User: The target is a DUF2007 domain-containing protein from Planococcaceae: MLFSKHKCLIYTAFGNEKYYRVVNKLIEYGVSYETVSISRPSLNVNFARNNTTQYDIYVKEEDKHKAQQVIHV

The starting binder is a nanobody, numbered sequentially along its chain: QVQLVESGGGLVQPGGSLRLSCVASGFTFGDYLDNWFRQAPGKEREFVAGVFSKIGFTYYADSVKGRFTVSRDDAKNTVYLQMNSLKPEDTGVYYCKRADLTRQKALWGQGTQVTVSS

A model of the two together, with the target as the first chain:
Amino acid sequence: MLFSKHKCLIYTAFGNEKYYRVVNKLIEYGVSYETVSISRPSLNVNFARNNTTQYDIYVKEEDKHKAQQVIHV
Amino acid sequence: QVQLVESGGGLVQPGGSLRLSCVASGFTFGDYLDNWFRQAPGKEREFVAGVFSKIGFTYYADSVKGRFTVSRDDAKNTVYLQMNSLKPEDTGVYYCKRADLTRQKALWGQGTQVTVSS
Repeated sequence: MLFSKHKCLIYTAFGNEKYYRVVNKLIEYGVSYETVSISRPSLNVNFARNNTTQYDIYVKEEDKHKAQQVIHV
Repeated sequence: QVQLVESGGGLVQPGGSLRLSCVASGFTFGDYLDNWFRQAPGKEREFVAGVFSKIGFTYYADSVKGRFTVSRDDAKNTVYLQMNSLKPEDTGVYYCKRADLTRQKALWGQGTQVTVSS
């Protein structure tokens, strides 16, 4: 299949800090990426309102190896 | 033409404070992630702090948590780094970096020297 599956999931970040650290590295090294974000709100409405956004980060298949090298710290 | 200009560096004694500024000019409206990095002589450049003002999110390297505060004044298009309780290990050239999350491009400033010494 040649269409939209030009992309691979290379990292799943939970929370903003991890997400922005990873995309900063991808941008620094010139690796294009796409992000799918999923918010999962807490059901405990009375005590705290906490969301941990899940960010699935995709790159083109041709960039998979470079992206994996770039995001390892 | 886009540009980032840092200022506020200098020589300070251990335990002292400095406030760095990074003025961003020429940028169009967009989603920008603004960061401070630093580099000591002979070492790799390291992340210090970041801010994404659209959602009021800030984050820090462990080595500066509790001592440094990053903030942004949107009206002045300026990013600040308040550095308190400075240590000799904080010595280096401090750079601001702006990442355009839509275009996936980043720009670096020229840097400002911070020296923490007796």

All structures and binding changes here are a computer model's predictions, not measurements.

The first variant changes binder Phe52 to Leu in CDR2 and Ala106 to Asn in CDR3. Phe52 rests on target Tyr20, while Ala106 grazes target Ile27. What happens?

Reply: Computed binding goes up, making this the best design so far. Leu52 still meets Tyr20, Asn106 sits against Ile27, and binder Lys97 gains a hydrogen bond to target Asn24 as binder Tyr59 loses one. Either mutation could be responsible.

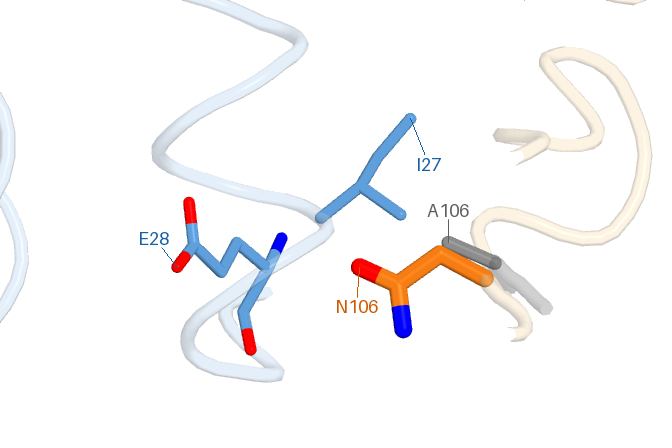
Ala106 to Asn near Ile27 and Glu28, with the old side chain gray, the new one orange and target residues blue. Here and below, any dashes link polar atoms that lie close in one sampled model; some don't hold up in repeat predictions, and the text doesn't count them.

User: CDR3's Gln104 touches target Tyr33 and hydrogen-bonds to its backbone. What about Gln104 to Arg?

Reply: Computed binding falls sharply, and no reliable pose emerges. The longer, charged arginine may be unable to reproduce glutamine's backbone bond.

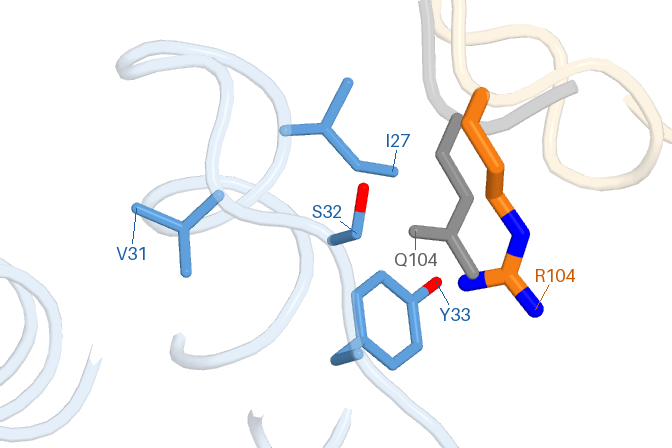
Gln104 to Arg, overlaid on the earlier pose, near target Ile27 and Tyr33.

User: And Ala99 to Val, where CDR3 lies against target Ile27?

Reply: It is superior by the score and is carried forward. Val99 keeps that contact and binder Gln104 now reaches Ile27 too, though binder Leu33 loses target Asn24 and Tyr59 loses target Arg21. Extending a little beyond alanine's methyl probably improves the fit.

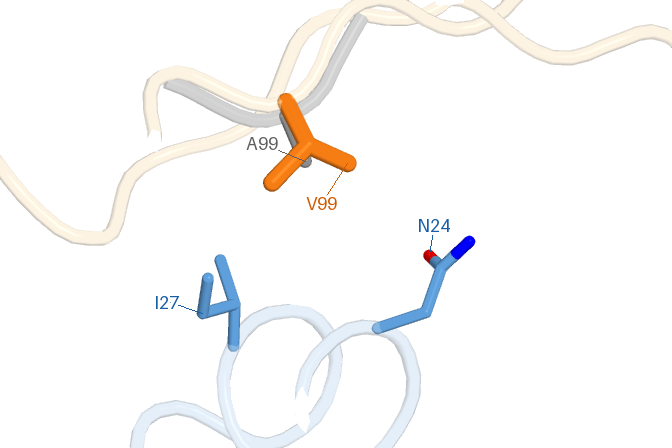
Ala99 to Val beside target Asn24 and Ile27.

User: Next come Asp100 to Phe and Leu101 to Trp, both in CDR3. Asp100 brushes target Ile27, and Leu101 leans on target Tyr20.

Reply: The pair is far inferior by the score, with no dependable placement on the target. Two large rings may crowd the loop, but their effects can't be separated here.

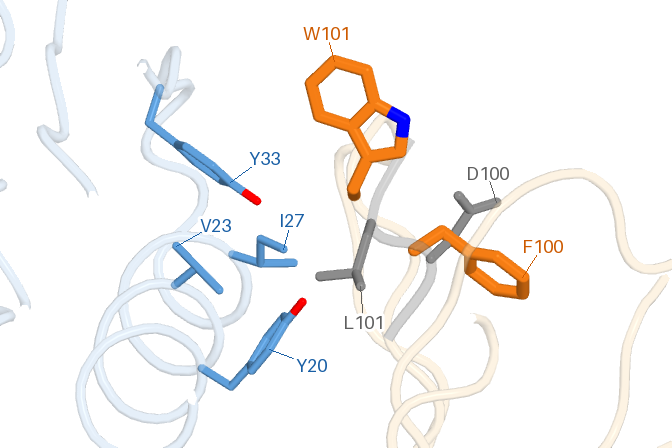
Asp100 to Phe and Leu101 to Trp, overlaid on the earlier pose, near target Tyr20 and Ile27.

User: What about Asn35 to Thr with Gln104 to Phe? CDR1's Asn35 hydrogen-bonds to target Asn24, and Gln104 touches target Ile27 and Tyr33, bonding to the latter's backbone.

Reply: Computed binding drops steeply and the pose becomes uncertain. Threonine may be too short for its bond and phenylalanine's ring cannot make one, so either could be to blame.

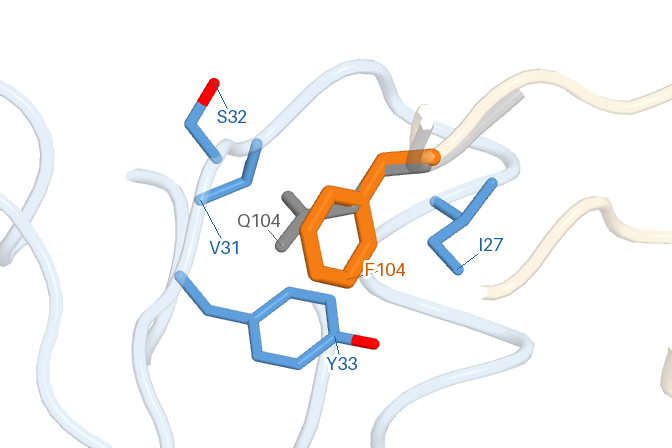
Gln104 to Phe, overlaid on the earlier pose, near target Ile27 and Tyr33.

User: How does Asp100 to Gly fare, at that light contact with target Ile27?

Reply: Computed binding goes down a long way, leaving no trustworthy pose. So small a contact doesn't explain this. Aspartate may support CDR3's shape, which flexible glycine could loosen.

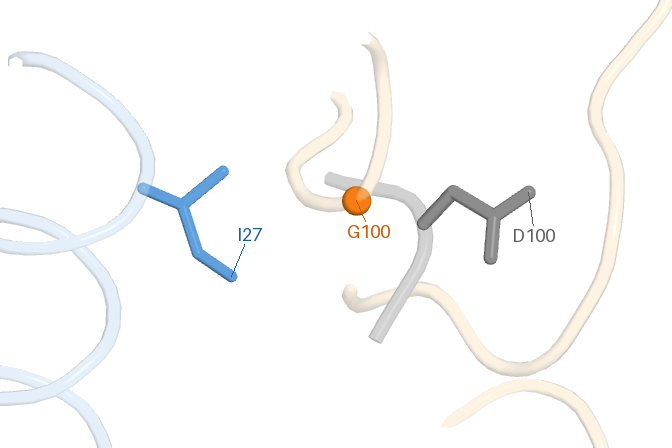
Asp100 to Gly near target Ile27.

User: Consider Leu52 to Val with Lys97 to Ile. Leu52 touches target Tyr20, while CDR3's Lys97 hydrogen-bonds to target Asn24 and forms a salt bridge with Glu28.

Reply: This variant is inferior by the score. Val52 stays on Tyr20, but Ile97 finds no stable partner and binder Leu101 leaves Tyr20. Binder Tyr59 gains target Arg21 and Asn24, and binder Lys65 pairs with target Glu17. Losing Lys97's polar bonds is the likely cost, though two residues change.

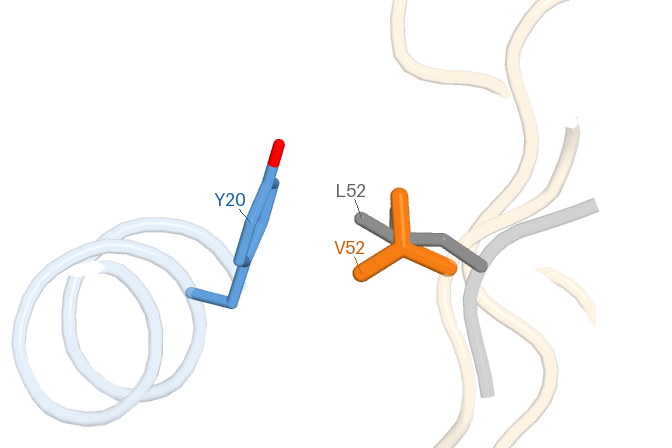
Leu52 to Val against target Tyr20.

User: Asn35 to Gln lengthens the amide that bonds to target Asn24. What follows?

Reply: Computed binding goes down. The bond survives, but binder Tyr59 trades target Tyr20 for Arg21. The extra carbon may nudge the surrounding residues out of place.

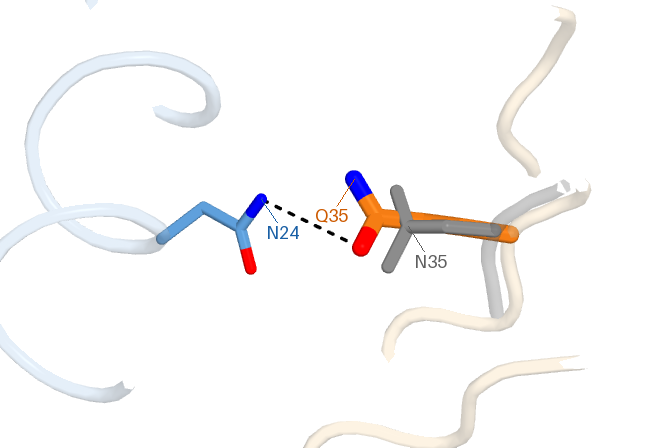
Asn35 to Gln beside target Asn24.

User: CDR2's Phe57 lies against target Asn16 and Glu17. What does Phe57 to Ile do?

Reply: It lowers computed binding. Ile57 holds only Asn16, although binder Lys65 gains a salt bridge to Glu17. A flat ring probably covers this stretch of helix better than a branched chain.

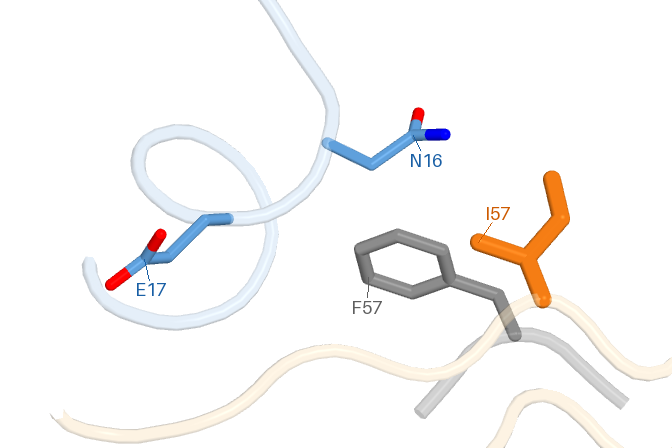
Phe57 to Ile near target Asn16 and Glu17.

User: Suppose Asn35 to Thr comes with Val99 to Gln. The original residues bond to target Asn24 and touch target Ile27, respectively.

Reply: The result is much inferior by the score, with no convincing pose. Both variants carrying Thr35 fare this way, which casts suspicion on it, but neither isolates it.

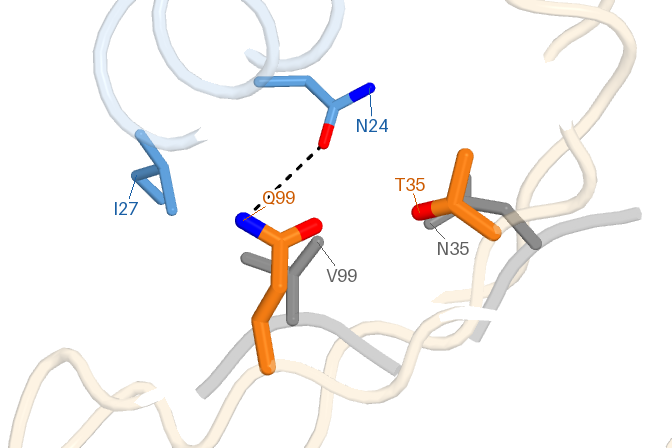
Asn35 to Thr and Val99 to Gln near target Asn24 and Ile27.

User: And Tyr59 to Leu in CDR2, where the ring meets target Glu17 and Tyr20?

Reply: Down goes computed binding. Leu59 gives up both contacts and touches target Arg21 instead, suggesting that a broad ring is needed to span this patch.

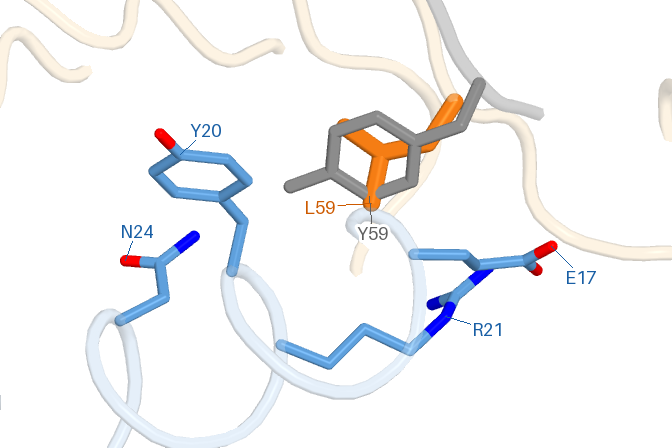
Tyr59 to Leu among target Glu17, Tyr20, Arg21 and Asn24.

User: What about Leu52 to Val alone, at its contact with target Tyr20?

Reply: Computed binding goes up, and this becomes the best design so far. Val52 keeps Tyr20 and binder Ile55 joins it, while binder Leu33 and Tyr59 regain target Asn24 and Arg21. A smaller side chain seems to let its neighbors settle closer. This also points to Lys97 to Ile as the liability in the earlier pair.

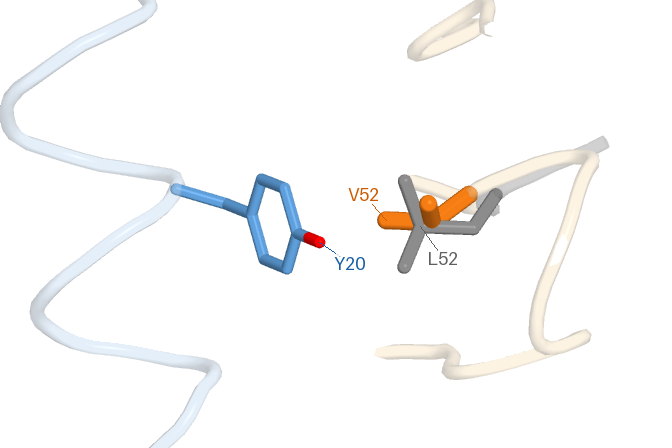
Leu52 to Val beside target Tyr20.

User: Leu101 also rests on target Tyr20. How does Leu101 to Trp do by itself?

Reply: By the score it is far inferior, and the model cannot place it with confidence. Tryptophan is probably too bulky here, which could alone account for its earlier result alongside Phe100.

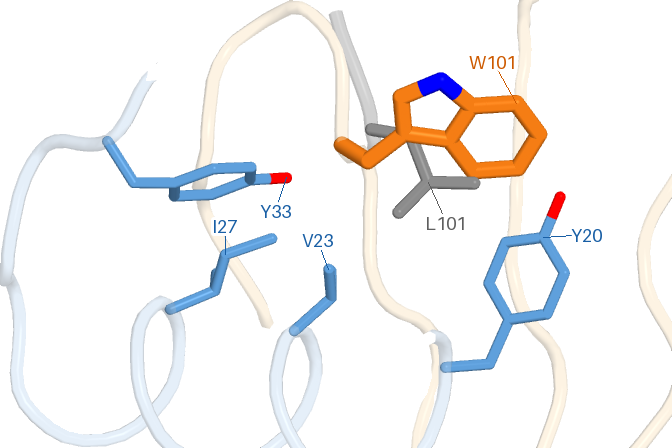
Leu101 to Trp, near target Tyr20, Val23, Ile27 and Tyr33.

User: What does Val99 to Leu do at the contact with target Ile27?

Reply: Computed binding holds about level, so valine stays. Leu99 touches both Ile27 and target Asn24, but binder Leu33 loses Asn24, and binder Ile55 and Leu101 lose target Tyr20. The gains and losses appear to cancel.

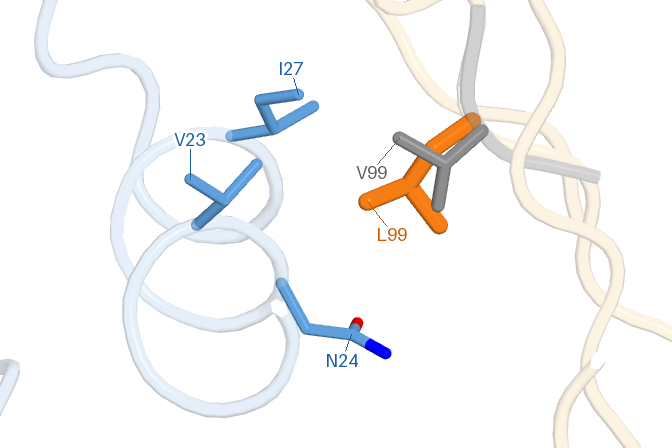
Val99 to Leu near target Val23, Asn24 and Ile27.

User: And Val99 to Ser, putting a hydroxyl by that same Ile27?

Reply: The score is essentially unchanged, and valine again stays. Ser99 keeps Ile27 and hydrogen-bonds to target Asn24, while binder Gln104 loses Ile27. The new bond may offset the reduced packing, so this position need not be hydrophobic.

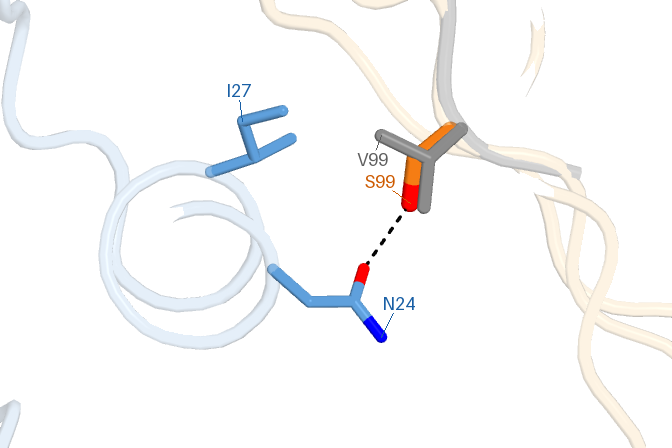
Val99 to Ser beside target Asn24 and Ile27.

User: Phe57 now covers target Asn16, Glu17 and Tyr20. What about Phe57 to Arg?

Reply: Computed binding goes down heavily. Arg57 only skims Asn16, binder Ile55 leaves Tyr20, and binder Tyr60 loses its backbone hydrogen bond with target Arg21. Despite the acidic Glu17 nearby, the ring's packing seems to matter more than a positive charge.

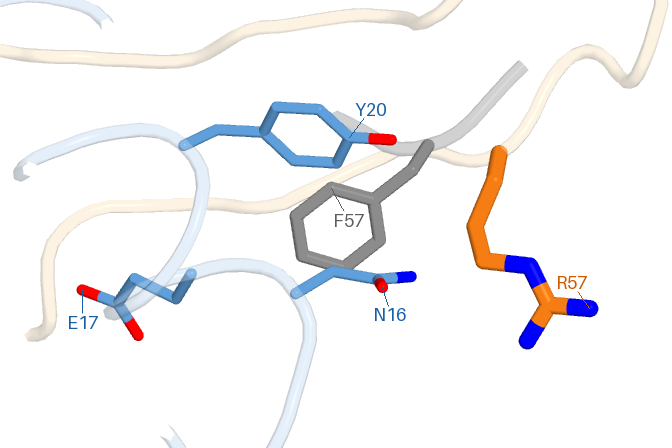
Phe57 to Arg near target Asn16, Glu17 and Tyr20.

User: And Tyr59 to Arg? The tyrosine spans target Glu17, Tyr20 and Arg21.

Reply: That variant is far inferior by the score and has no reliable pose. As with leucine, the ring is gone, and arginine may also be repelled by target Lys18 and Arg21.

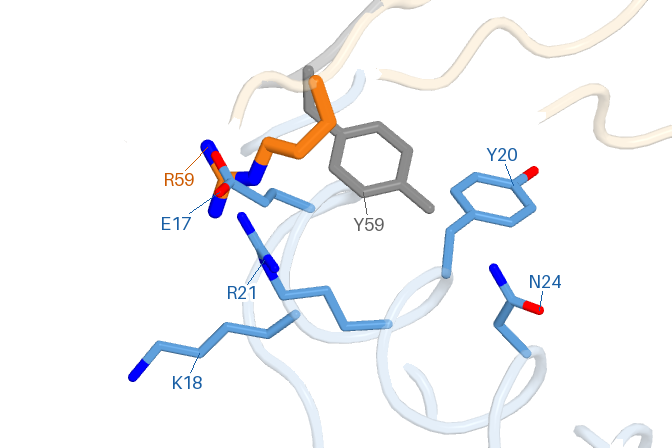
Tyr59 to Arg, overlaid on the earlier pose, near target Glu17, Lys18, Tyr20 and Arg21.

User: In CDR1, binder Leu33 contacts target Tyr20 and Asn24. How does Leu33 to Tyr fare?

Reply: Computed binding takes a large fall. The new tyrosine keeps both contacts, but binder Phe47, Tyr59 and Tyr60 all lose target Arg21. Its bulk may wedge that side of the interface open.

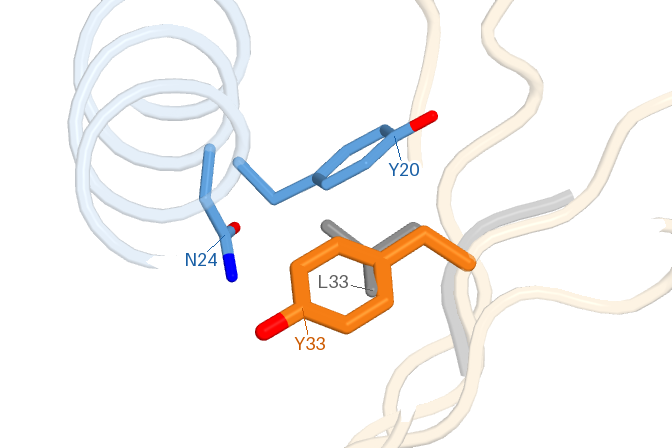
Leu33 to Tyr against target Tyr20 and Asn24.

User: What about Leu33 to Asn, facing the same two target residues?

Reply: Computed binding barely moves, so leucine remains. Asn33 swaps the packing for a hydrogen bond to Asn24. Binder Lys97 loses its own bond to Asn24, while binder Asn106 gains one to target Glu28. Size seems to matter more here than polarity.

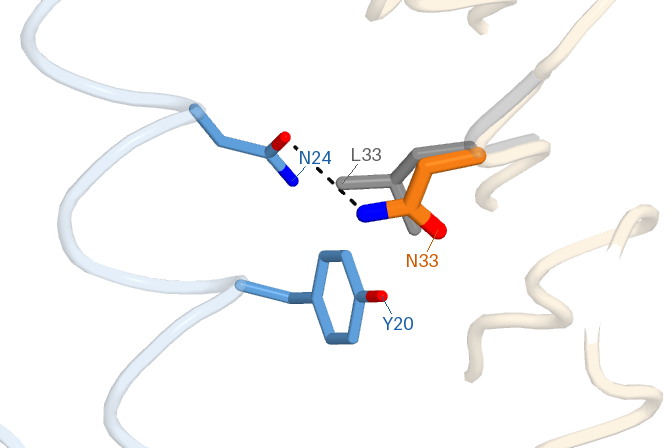
Leu33 to Asn beside target Tyr20 and Asn24.

User: Which design is best overall, and what does this target want?

Reply: The best carries Phe52 to Val, Ala99 to Val and Ala106 to Asn. It is far superior to the start by the score, with a confidently predicted interface: QVQLVESGGGLVQPGGSLRLSCVASGFTFGDYLDNWFRQAPGKEREFVAGVVSKIGFTYYADSVKGRFTVSRDDAKNTVYLQMNSLKPEDTGVYYCKRVDLTRQKNLWGQGTQVTVSS

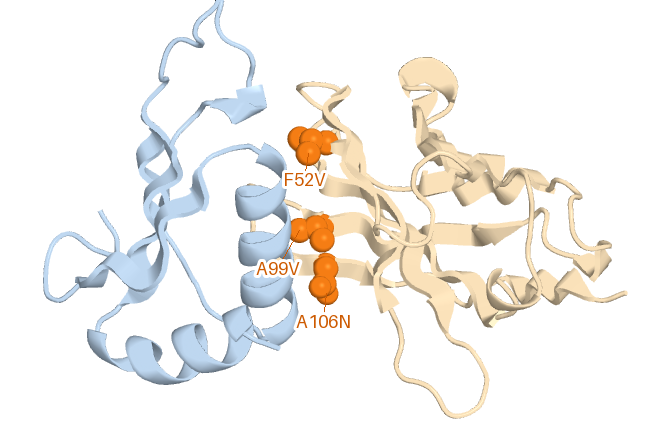
The final complex, with the target pale blue, the binder pale orange and side chains that differ from the start as orange spheres.

The predictions favor a binder that covers the target's helix from Asn16 to Glu28. Aromatic rings at binder positions 57 and 59 span target Asn16 to Arg21, with framework Phe47 and Tyr60 also holding Arg21. Around target Tyr20, they favor modest side chains: valine at 52, leucine at 101, and leucine or asparagine at 33.

Polar partners suit the rest: binder Asn35 for target Asn24, Lys97 for Asn24 and Glu28, and Gln104 for the backbone of target Tyr33. Beside target Ile27, position 99 accepts valine, leucine or serine, and Asn106 adds contact, though its own benefit is never isolated.

The predictions argue against large rings at binder positions 33 and 101, arginine at 57, 59 or 104, lengthening Asn35, and replacing Lys97 with a hydrophobic residue. They also favor keeping Asp100, however little of the target it touches.